# Variants of a nanobody against the enamine deaminase RidA

The target was the enamine deaminase RidA (YjgF/YER057c/UK114 family) from Alphaproteobacteria.

Target sequence: MIRHHLKSADAQGLSAVRSSSIAVVNGTAHMTVIPPLPIRHDQTAAEQAAAIFQEIERRLESVGSSKSRIAHITIWLSHLMYFQEVTEVWNEWVDPANPPVRACAQVNLANKNLKVEMIVVADAS

Starting nanobody, numbered sequentially along the chain: EVQLLESGGGEVQPGGSLRLSCAASGFTVGESIMSWYRQAPGKQREWVSYIFREGWTKYAESVKGRFTISRDNAKNTLYLQMSSLRAEDTAVYYCAKLLLSPMSSENGGELTVWGQGTLVTVKP

In silico complex, binder last:
């Protein structure tokens, strides 16, 4: 059984990609998260990561999940120069009793100001 | 409640030095991601420096080698030591704390708690 949660009207536009904010498959939640639009040139990677972490928590709450129930986070960085900065934010944010499995890599990202994007898998049963 | 109070601003000659302080209450500076930002008249706020929980520091290219962020965890105070000051460093300087969890309100979403700012003026 799969449920798709549509993105809010505030995230829509003529150039917006049609995708779900979160999908729940047999009690497992799946999402990808970027900082809220607009993504400004002057935002630091730490600011982008903080915005992403806040959004992860909001979306998980909407499906009855929480930060402590995250299984896996994949982190895409636009440049390895952001690795330590984002890792410092992660270490402050993560539930220390329930840290997710983590992968972190440099990837060419599809938005010019985007420094960080995350892919999240969590228990939502 | 998180509160930040900057001090130490003033007028200085080019090439001079100033030390800014930020007294914090309602949280522990040493367990937080702390930063300095600045805003010159008529310009956008810009990031200056971070100090992270484990003590790692990072600087904007425009200040690297001239500014040093530090903290005194016993005094719960953040510092910015500025040297070799230039006219383009004239700005209101803000101490800031990065927020990692959402606010309880539906429309909450502040990423940063700001202090009131302290003015640094580098004379021509």
């Amino acid at each position: 059984m799969i449920r798709h949660h549509l993105k809010s009207a505030d995230a829509q536009g003529l150039s917006a990609v049609r995708s779900s904010s979160i999908a729940v498959v047999n009690g497992t939640a799946h999402m990808t998260v970027i900082p809220p639009l607009p993504i400004r040139h002057d935002q630091t990677a730490a600011e982008q990561a903080a915005a992403i972490f806040q959004e992860i928590e909001r979306r998980l709450e909407s499906v009855g999940s929480s930060k402590s129930r995250i299984a896996h986070i994949t982190i895409w960085l636009s440049h390895l120069m952001y690795f330590q900065e984002v890792t410092e934010v992660w270490n402050e944010w993560v539930d220390p009793a329930n840290p997710p499995v983590r992968a972190c890599a440099q990837v060419n990202l599809a938005n010019k100001n985007l420094k960080v994007e995350m892919i999240v898998v969590a228990d939502a049963s | 409640e998180v509160q930040l109070l900057e001090s130490g601003g003033g007028e200085v000659q080019p090439g001079g030095s100033l030390r800014l302080s930020c007294a914090a209450s309602g949280f522990t500076v040493g367990e937080s991601i702390m930063s300095w930002y600045r805003q010159a008249p008529g310009k956008q706020r810009e990031w200056v420096s971070y100090i992270f929980r484990e003590g790692w520091t990072k600087y904007a290219e425009s200040v690297k080698g001239r500014f040093t962020i530090s903290r005194d965890n016993a005094k719960n105070t953040l510092y910015l030591q500025m040297s070799s000051l230039r006219a383009e460093d004239t700005a209101v300087y803000y101490c800031a704390k990065l927020l990692l969890s959402p606010m309880s309100s539906e429309n909450g979403g502040e990423l940063t708690v700001w202090g009131q700012g302290t003015l640094v003026t580098v004379k021509p």

All structures and shifts in binding described here were computed by a model, and none was measured.

## 1. E110->Q

With the starting nanobody as the template, E110->Q in CDR3 raised predicted affinity for the target. Both residues hydrogen-bonded to target Q54 through their backbone, so the contacts did not explain the gain. Glutamine resembles glutamate but is uncharged, which may have eased repulsion from a target surface rich in glutamates. This mutant became the template.

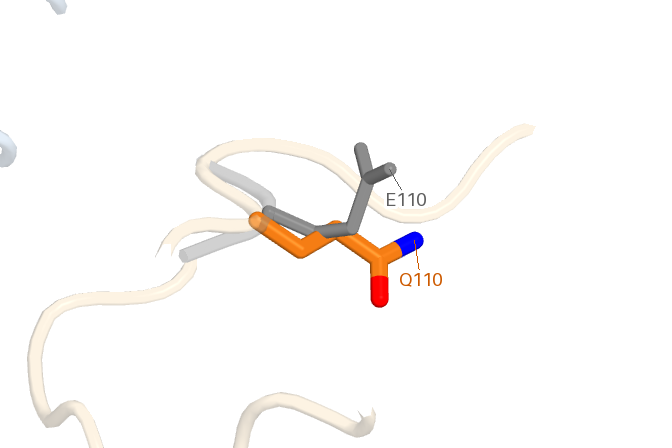
Close-up of E110->Q, with the old side chain gray and the new one orange; target residues, blue when shown, were too distant to draw. Each close-up shows one of several predicted models, with close polar atoms joined by dashes; some don't hold up in repeat predictions, and the text doesn't count them.

## 2. R53->K

The prediction for R53->K in CDR2 flagged affinity as roughly flat. Arginine had formed a salt bridge with target E92, whereas lysine kept the positive charge but found no lasting partner. That bridge apparently contributed little, as is common when water competes for charged groups. The template kept R53.

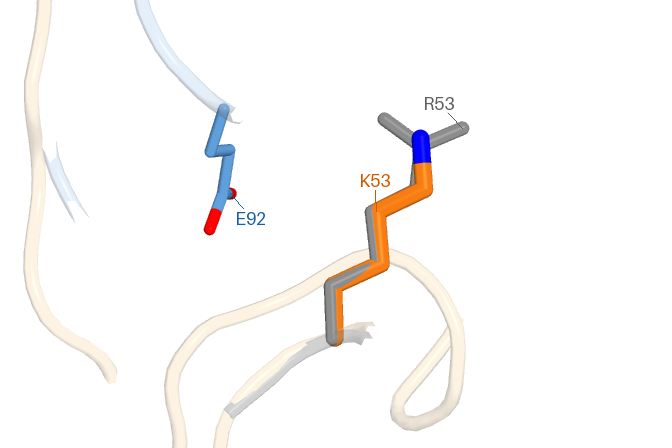
The R53->K change beside target E92.

## 3. I33->G

Set against the template, the I33->G mutant came out far behind in predicted affinity. This CDR1 isoleucine had rested against target V89 and E92, and with glycine the model could not place the nanobody reliably. Removing the side chain probably took away an important hydrophobic contact with that target helix. The change was dropped.

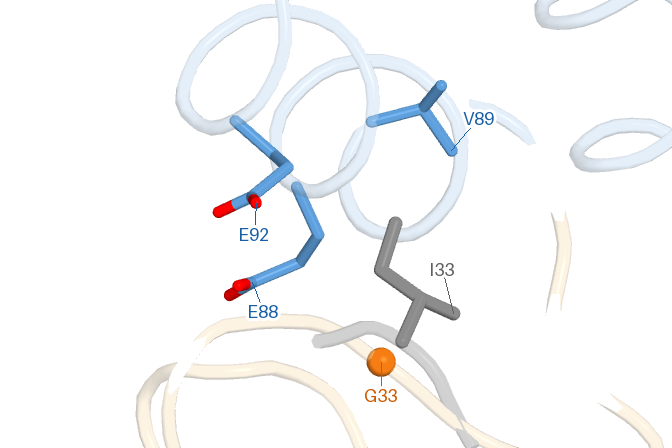
The I33->G mutant laid onto the template's pose, with target E88, V89 and E92.

## 4. I33->V

Relative to the template, I33->V sharply lowered computed affinity. Valine keeps isoleucine's branched, nonpolar character and is only one carbon smaller, yet it held no persistent contact with target V89 or E92. Hydrophobicity alone therefore seemed insufficient without the reach to meet the helix. I33 stayed.

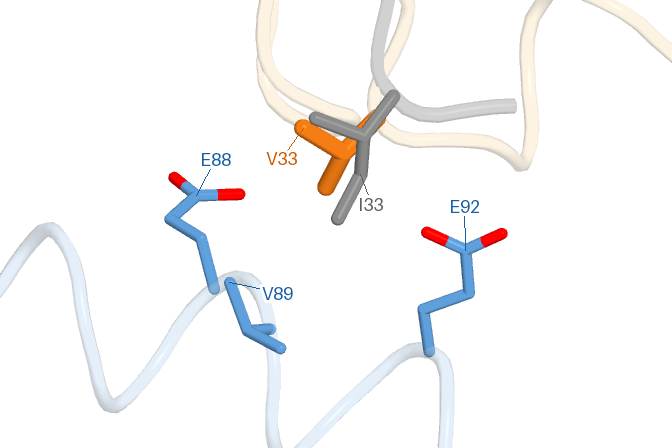
The I33->V change near target E88, V89 and E92.

## 5. L98->I

For L98->I in CDR3, the affinity prediction pointed down. Leucine had nestled against target A46, E47 and A50, while isoleucine only grazed the two alanines. The two isomers have the same volume, so moving the branch closer to the backbone probably spoiled the fit against these small helical residues. The template retained L98.

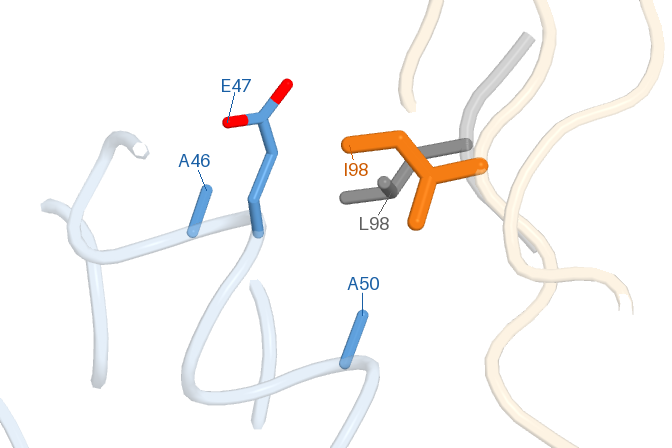
The L98->I change with target A46, E47 and A50.

## 6. G109->S

The modelled affinity of the G109->S mutant fell far behind the template's. This CDR3 glycine had only brushed target Q54 and R58, but with serine no dependable binding arrangement emerged. Such light contacts did not explain so large a loss, and the change was set aside.

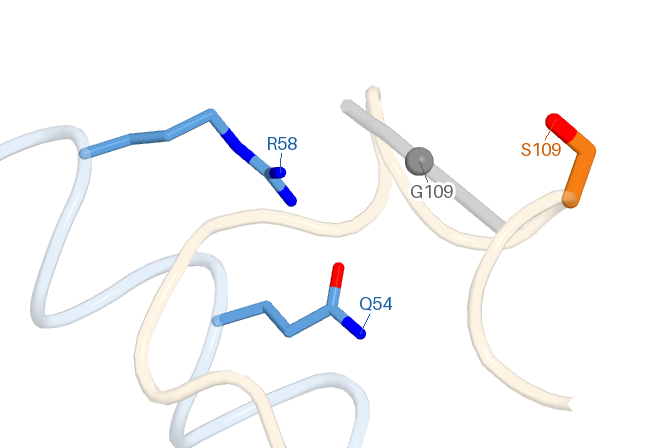
The G109->S mutant laid onto the template's pose, with target Q54 and R58.

## 7. L99->S

With the template as the baseline, L99->S in CDR3 lowered predicted affinity. Serine preserved the backbone hydrogen bond to target Q54, but binder Q110 lost its own backbone bond to that residue. The leucine side chain may have helped hold the loop in shape, which would let it influence a contact made elsewhere. L99 was kept.

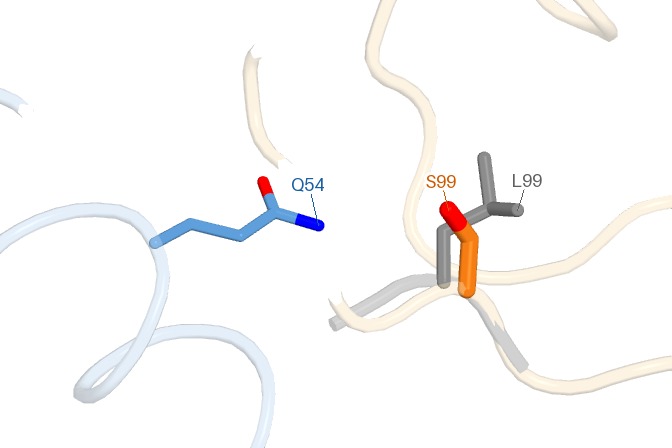
The L99->S change beside target Q54.

## 8. T112->F

For T112->F in CDR3, the computed affinity went up. Threonine had made no sustained contact with the target, whereas phenylalanine lay against target E47. Although glutamate ends in a charge, its stem offers nonpolar surface, and the larger ring plausibly gained by covering it. This mutant, carrying both Q110 and F112, became the template.

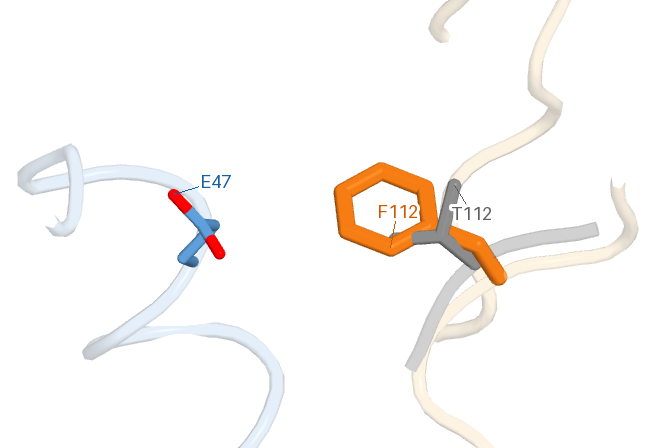
The T112->F change beside target E47.

## 9. L100->F

Compared with the template, the L100->F mutant trailed by a wide margin in predicted affinity. At this CDR3 position, leucine and phenylalanine both contacted target A50, V89, E92 and W93, so no lost partner accounted for the drop. A broad, rigid ring may have fitted between the target's helices less well than leucine did. The change was discarded.

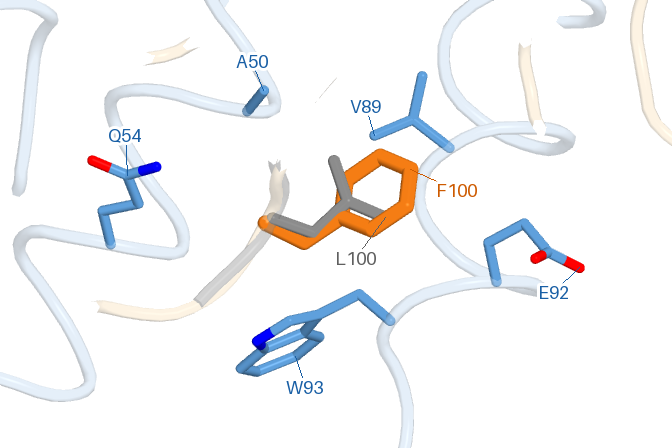
The L100->F change among target A50, Q54, V89, E92 and W93.

## 10. N107->R

The CDR3 change N107->R kept predicted affinity near the template's baseline. Asparagine had no regular partner on the target, and the longer arginine merely skimmed target S8. An added positive charge seemed to offer little without an acidic residue to pair with. N107 remained.

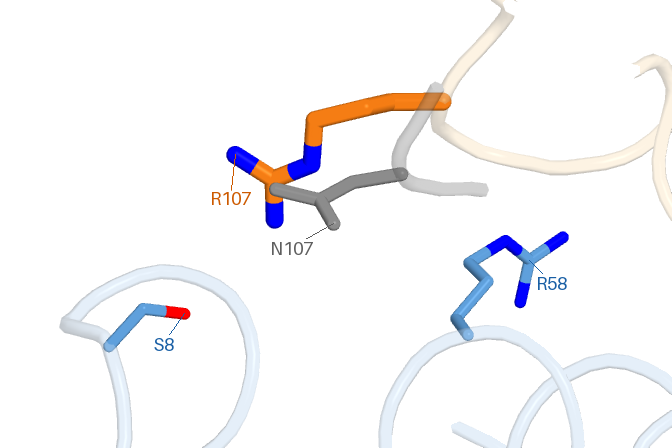
The N107->R change with target S8 and R58.

## 11. K58->R

The affinity prediction for K58->R in the binder's CDR2 read essentially flat. Lysine and arginine each formed a salt bridge with target E85, suggesting that either positive group could serve. The template kept lysine.

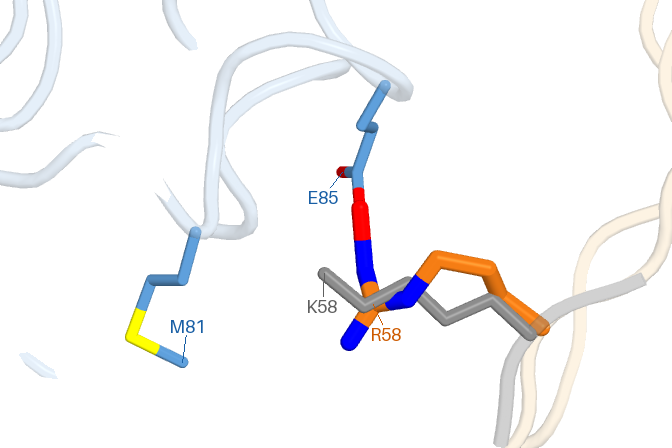
The binder's K58->R change with target M81 and E85.

## 12. L98->D

The computed affinity of the L98->D mutant came out far below the template's. Leucine had covered target A46 and A50 in this template, and with aspartate the model found no convincing placement for the nanobody. Burying a carboxylate against alanines, close to the acidic target E47, would probably be costly. L98 stayed.

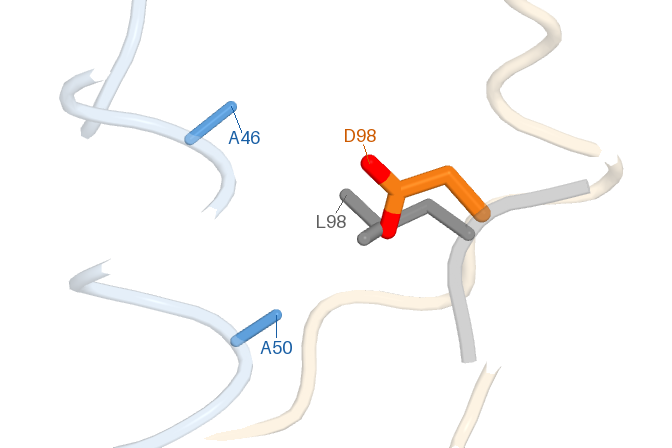
The L98->D mutant laid onto the template's pose, with target A46 and A50.

## 13. G109->N

Relative to the template, G109->N left modelled affinity about the same. Glycine had lightly met target Q54 and R58, and asparagine kept only a faint contact with the latter. Tolerance of asparagine argued against a simple need for glycine or a lack of room, leaving the serine result unexplained. G109 was retained.

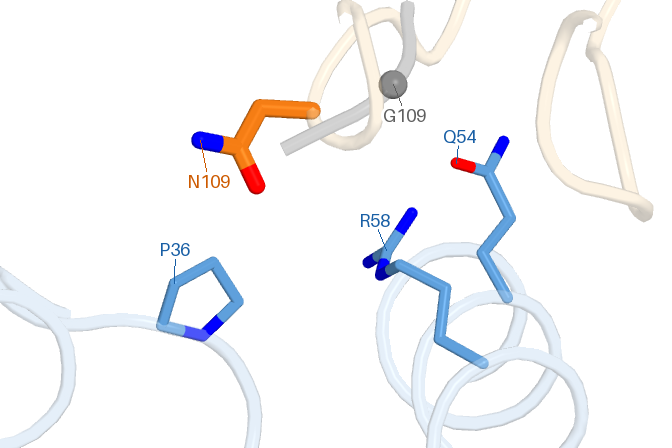
The G109->N change with target P36, Q54 and R58.

## 14. I33->H

For I33->H, predicted affinity went steeply down. Isoleucine's contacts with target V89 and E92 gave way to a complex that could not be modelled with confidence. Histidine supplied bulk, but its flat, polar ring was presumably a poor substitute for a branched hydrocarbon. The template was unchanged.

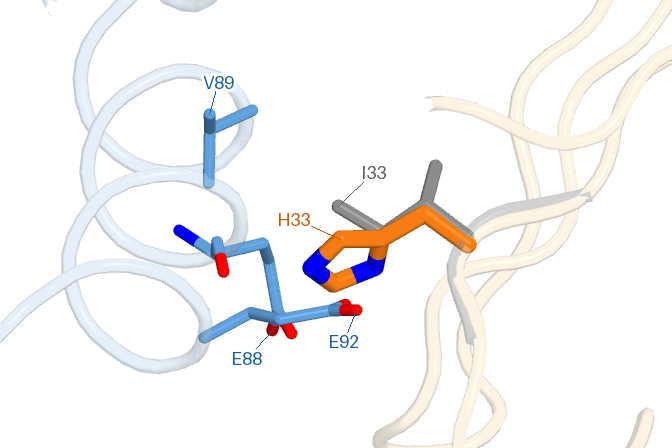
The I33->H mutant laid onto the template's pose, with target E88, V89 and E92.

## 15. I33->Q

Set against the template, the I33->Q mutant finished far behind in expected affinity. Where isoleucine had leaned on target V89 and E92, glutamine left the nanobody's position uncertain. Glutamine has ample length but a polar tip, so together with glycine, valine and histidine it suggested that this site needed both reach and a nonpolar shape. I33 was kept.

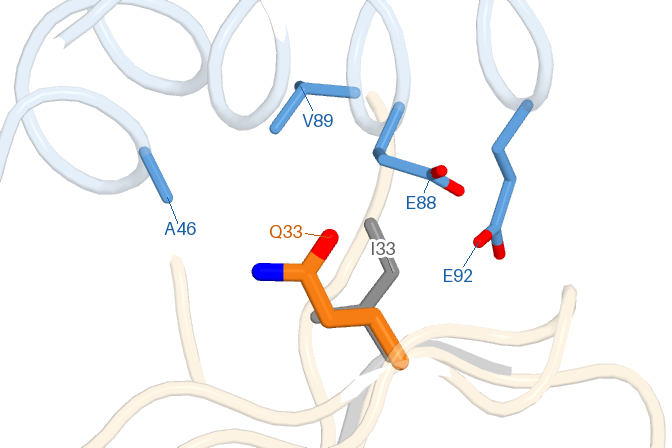
The I33->Q mutant laid onto the template's pose, with target A46, E88, V89 and E92.

## 16. S104->E

With the template as the baseline, S104->E in CDR3 held predicted affinity roughly level. Neither residue engaged the target consistently, which may explain why the extra negative charge was tolerated. Elsewhere, binder F52 lost its contact with target E85 at no evident cost. The change was not carried forward.

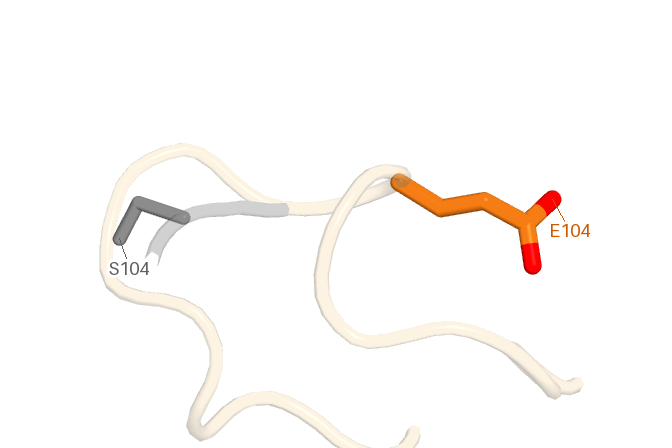
The S104->E change, with the template laid onto the mutant's pose and no target residue near enough to draw.

## 17. L100->W

The prediction for L100->W flagged a large drop in affinity. Tryptophan kept leucine's partners, target A50, V89, E92 and W93, and also reached target F53. Binder K58 gained packing against target E85, as did binder M103 against target R58.

However, binder L98 parted from target A46, binder S101 lost its hydrogen bond to target E57, and binder P102 left target Q54. As with phenylalanine, the ring was probably too bulky for the site, here gaining contacts at the expense of the surrounding loop's fit. L100 remained.

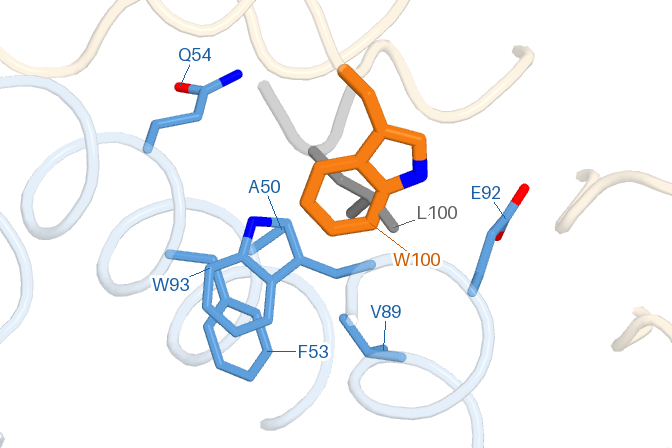
The L100->W change among target A50, F53, Q54, V89, E92 and W93.

## The best design

The best design carried E110->Q and T112->F. Its predicted affinity was far better than the starting nanobody's, and its interface was modelled with confidence.

Final sequence: EVQLLESGGGEVQPGGSLRLSCAASGFTVGESIMSWYRQAPGKQREWVSYIFREGWTKYAESVKGRFTISRDNAKNTLYLQMSSLRAEDTAVYYCAKLLLSPMSSENGGQLFVWGQGTLVTVKP

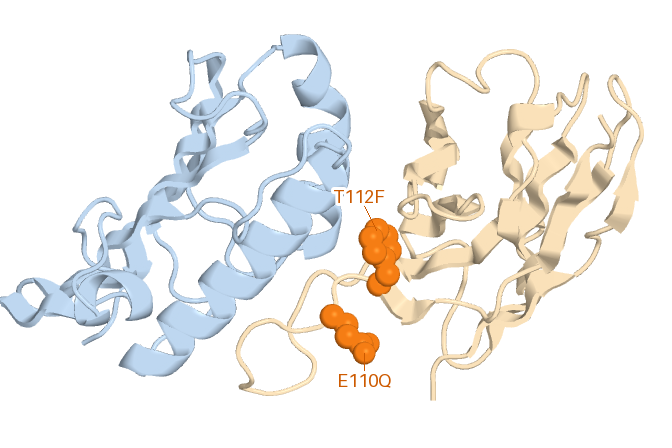
The whole final complex, with the target pale blue, the binder pale orange and the side chains from E110->Q and T112->F as orange spheres.

## What this target wanted from a binder

The predictions favored closely fitted aliphatic side chains against the target's helices: binder I33 on target V89 and E92, binder L98 on target A46 and A50, and binder L100 among target A50, V89, E92 and W93. They also preferred leucine to serine at binder position 99, neutral glutamine to glutamate at 110, and phenylalanine to threonine at 112, where the ring reached target E47. Either lysine or arginine at binder position 58 paired with target E85.

Binder Y37, W47, Y50, F52, W56, S101, P102 and L111 completed the modelled interface, but their preferences went untested.

The changes to avoid, according to the predictions, were smaller or polar residues at binder position 33, altered branching or a negative charge at 98, aromatic rings at 100, and serine at 109. The changes tried at 53, 104 and 107 made little difference. Overall, the predictions favored preserving the shape of the hydrophobic core while refining the CDR3 residues around it.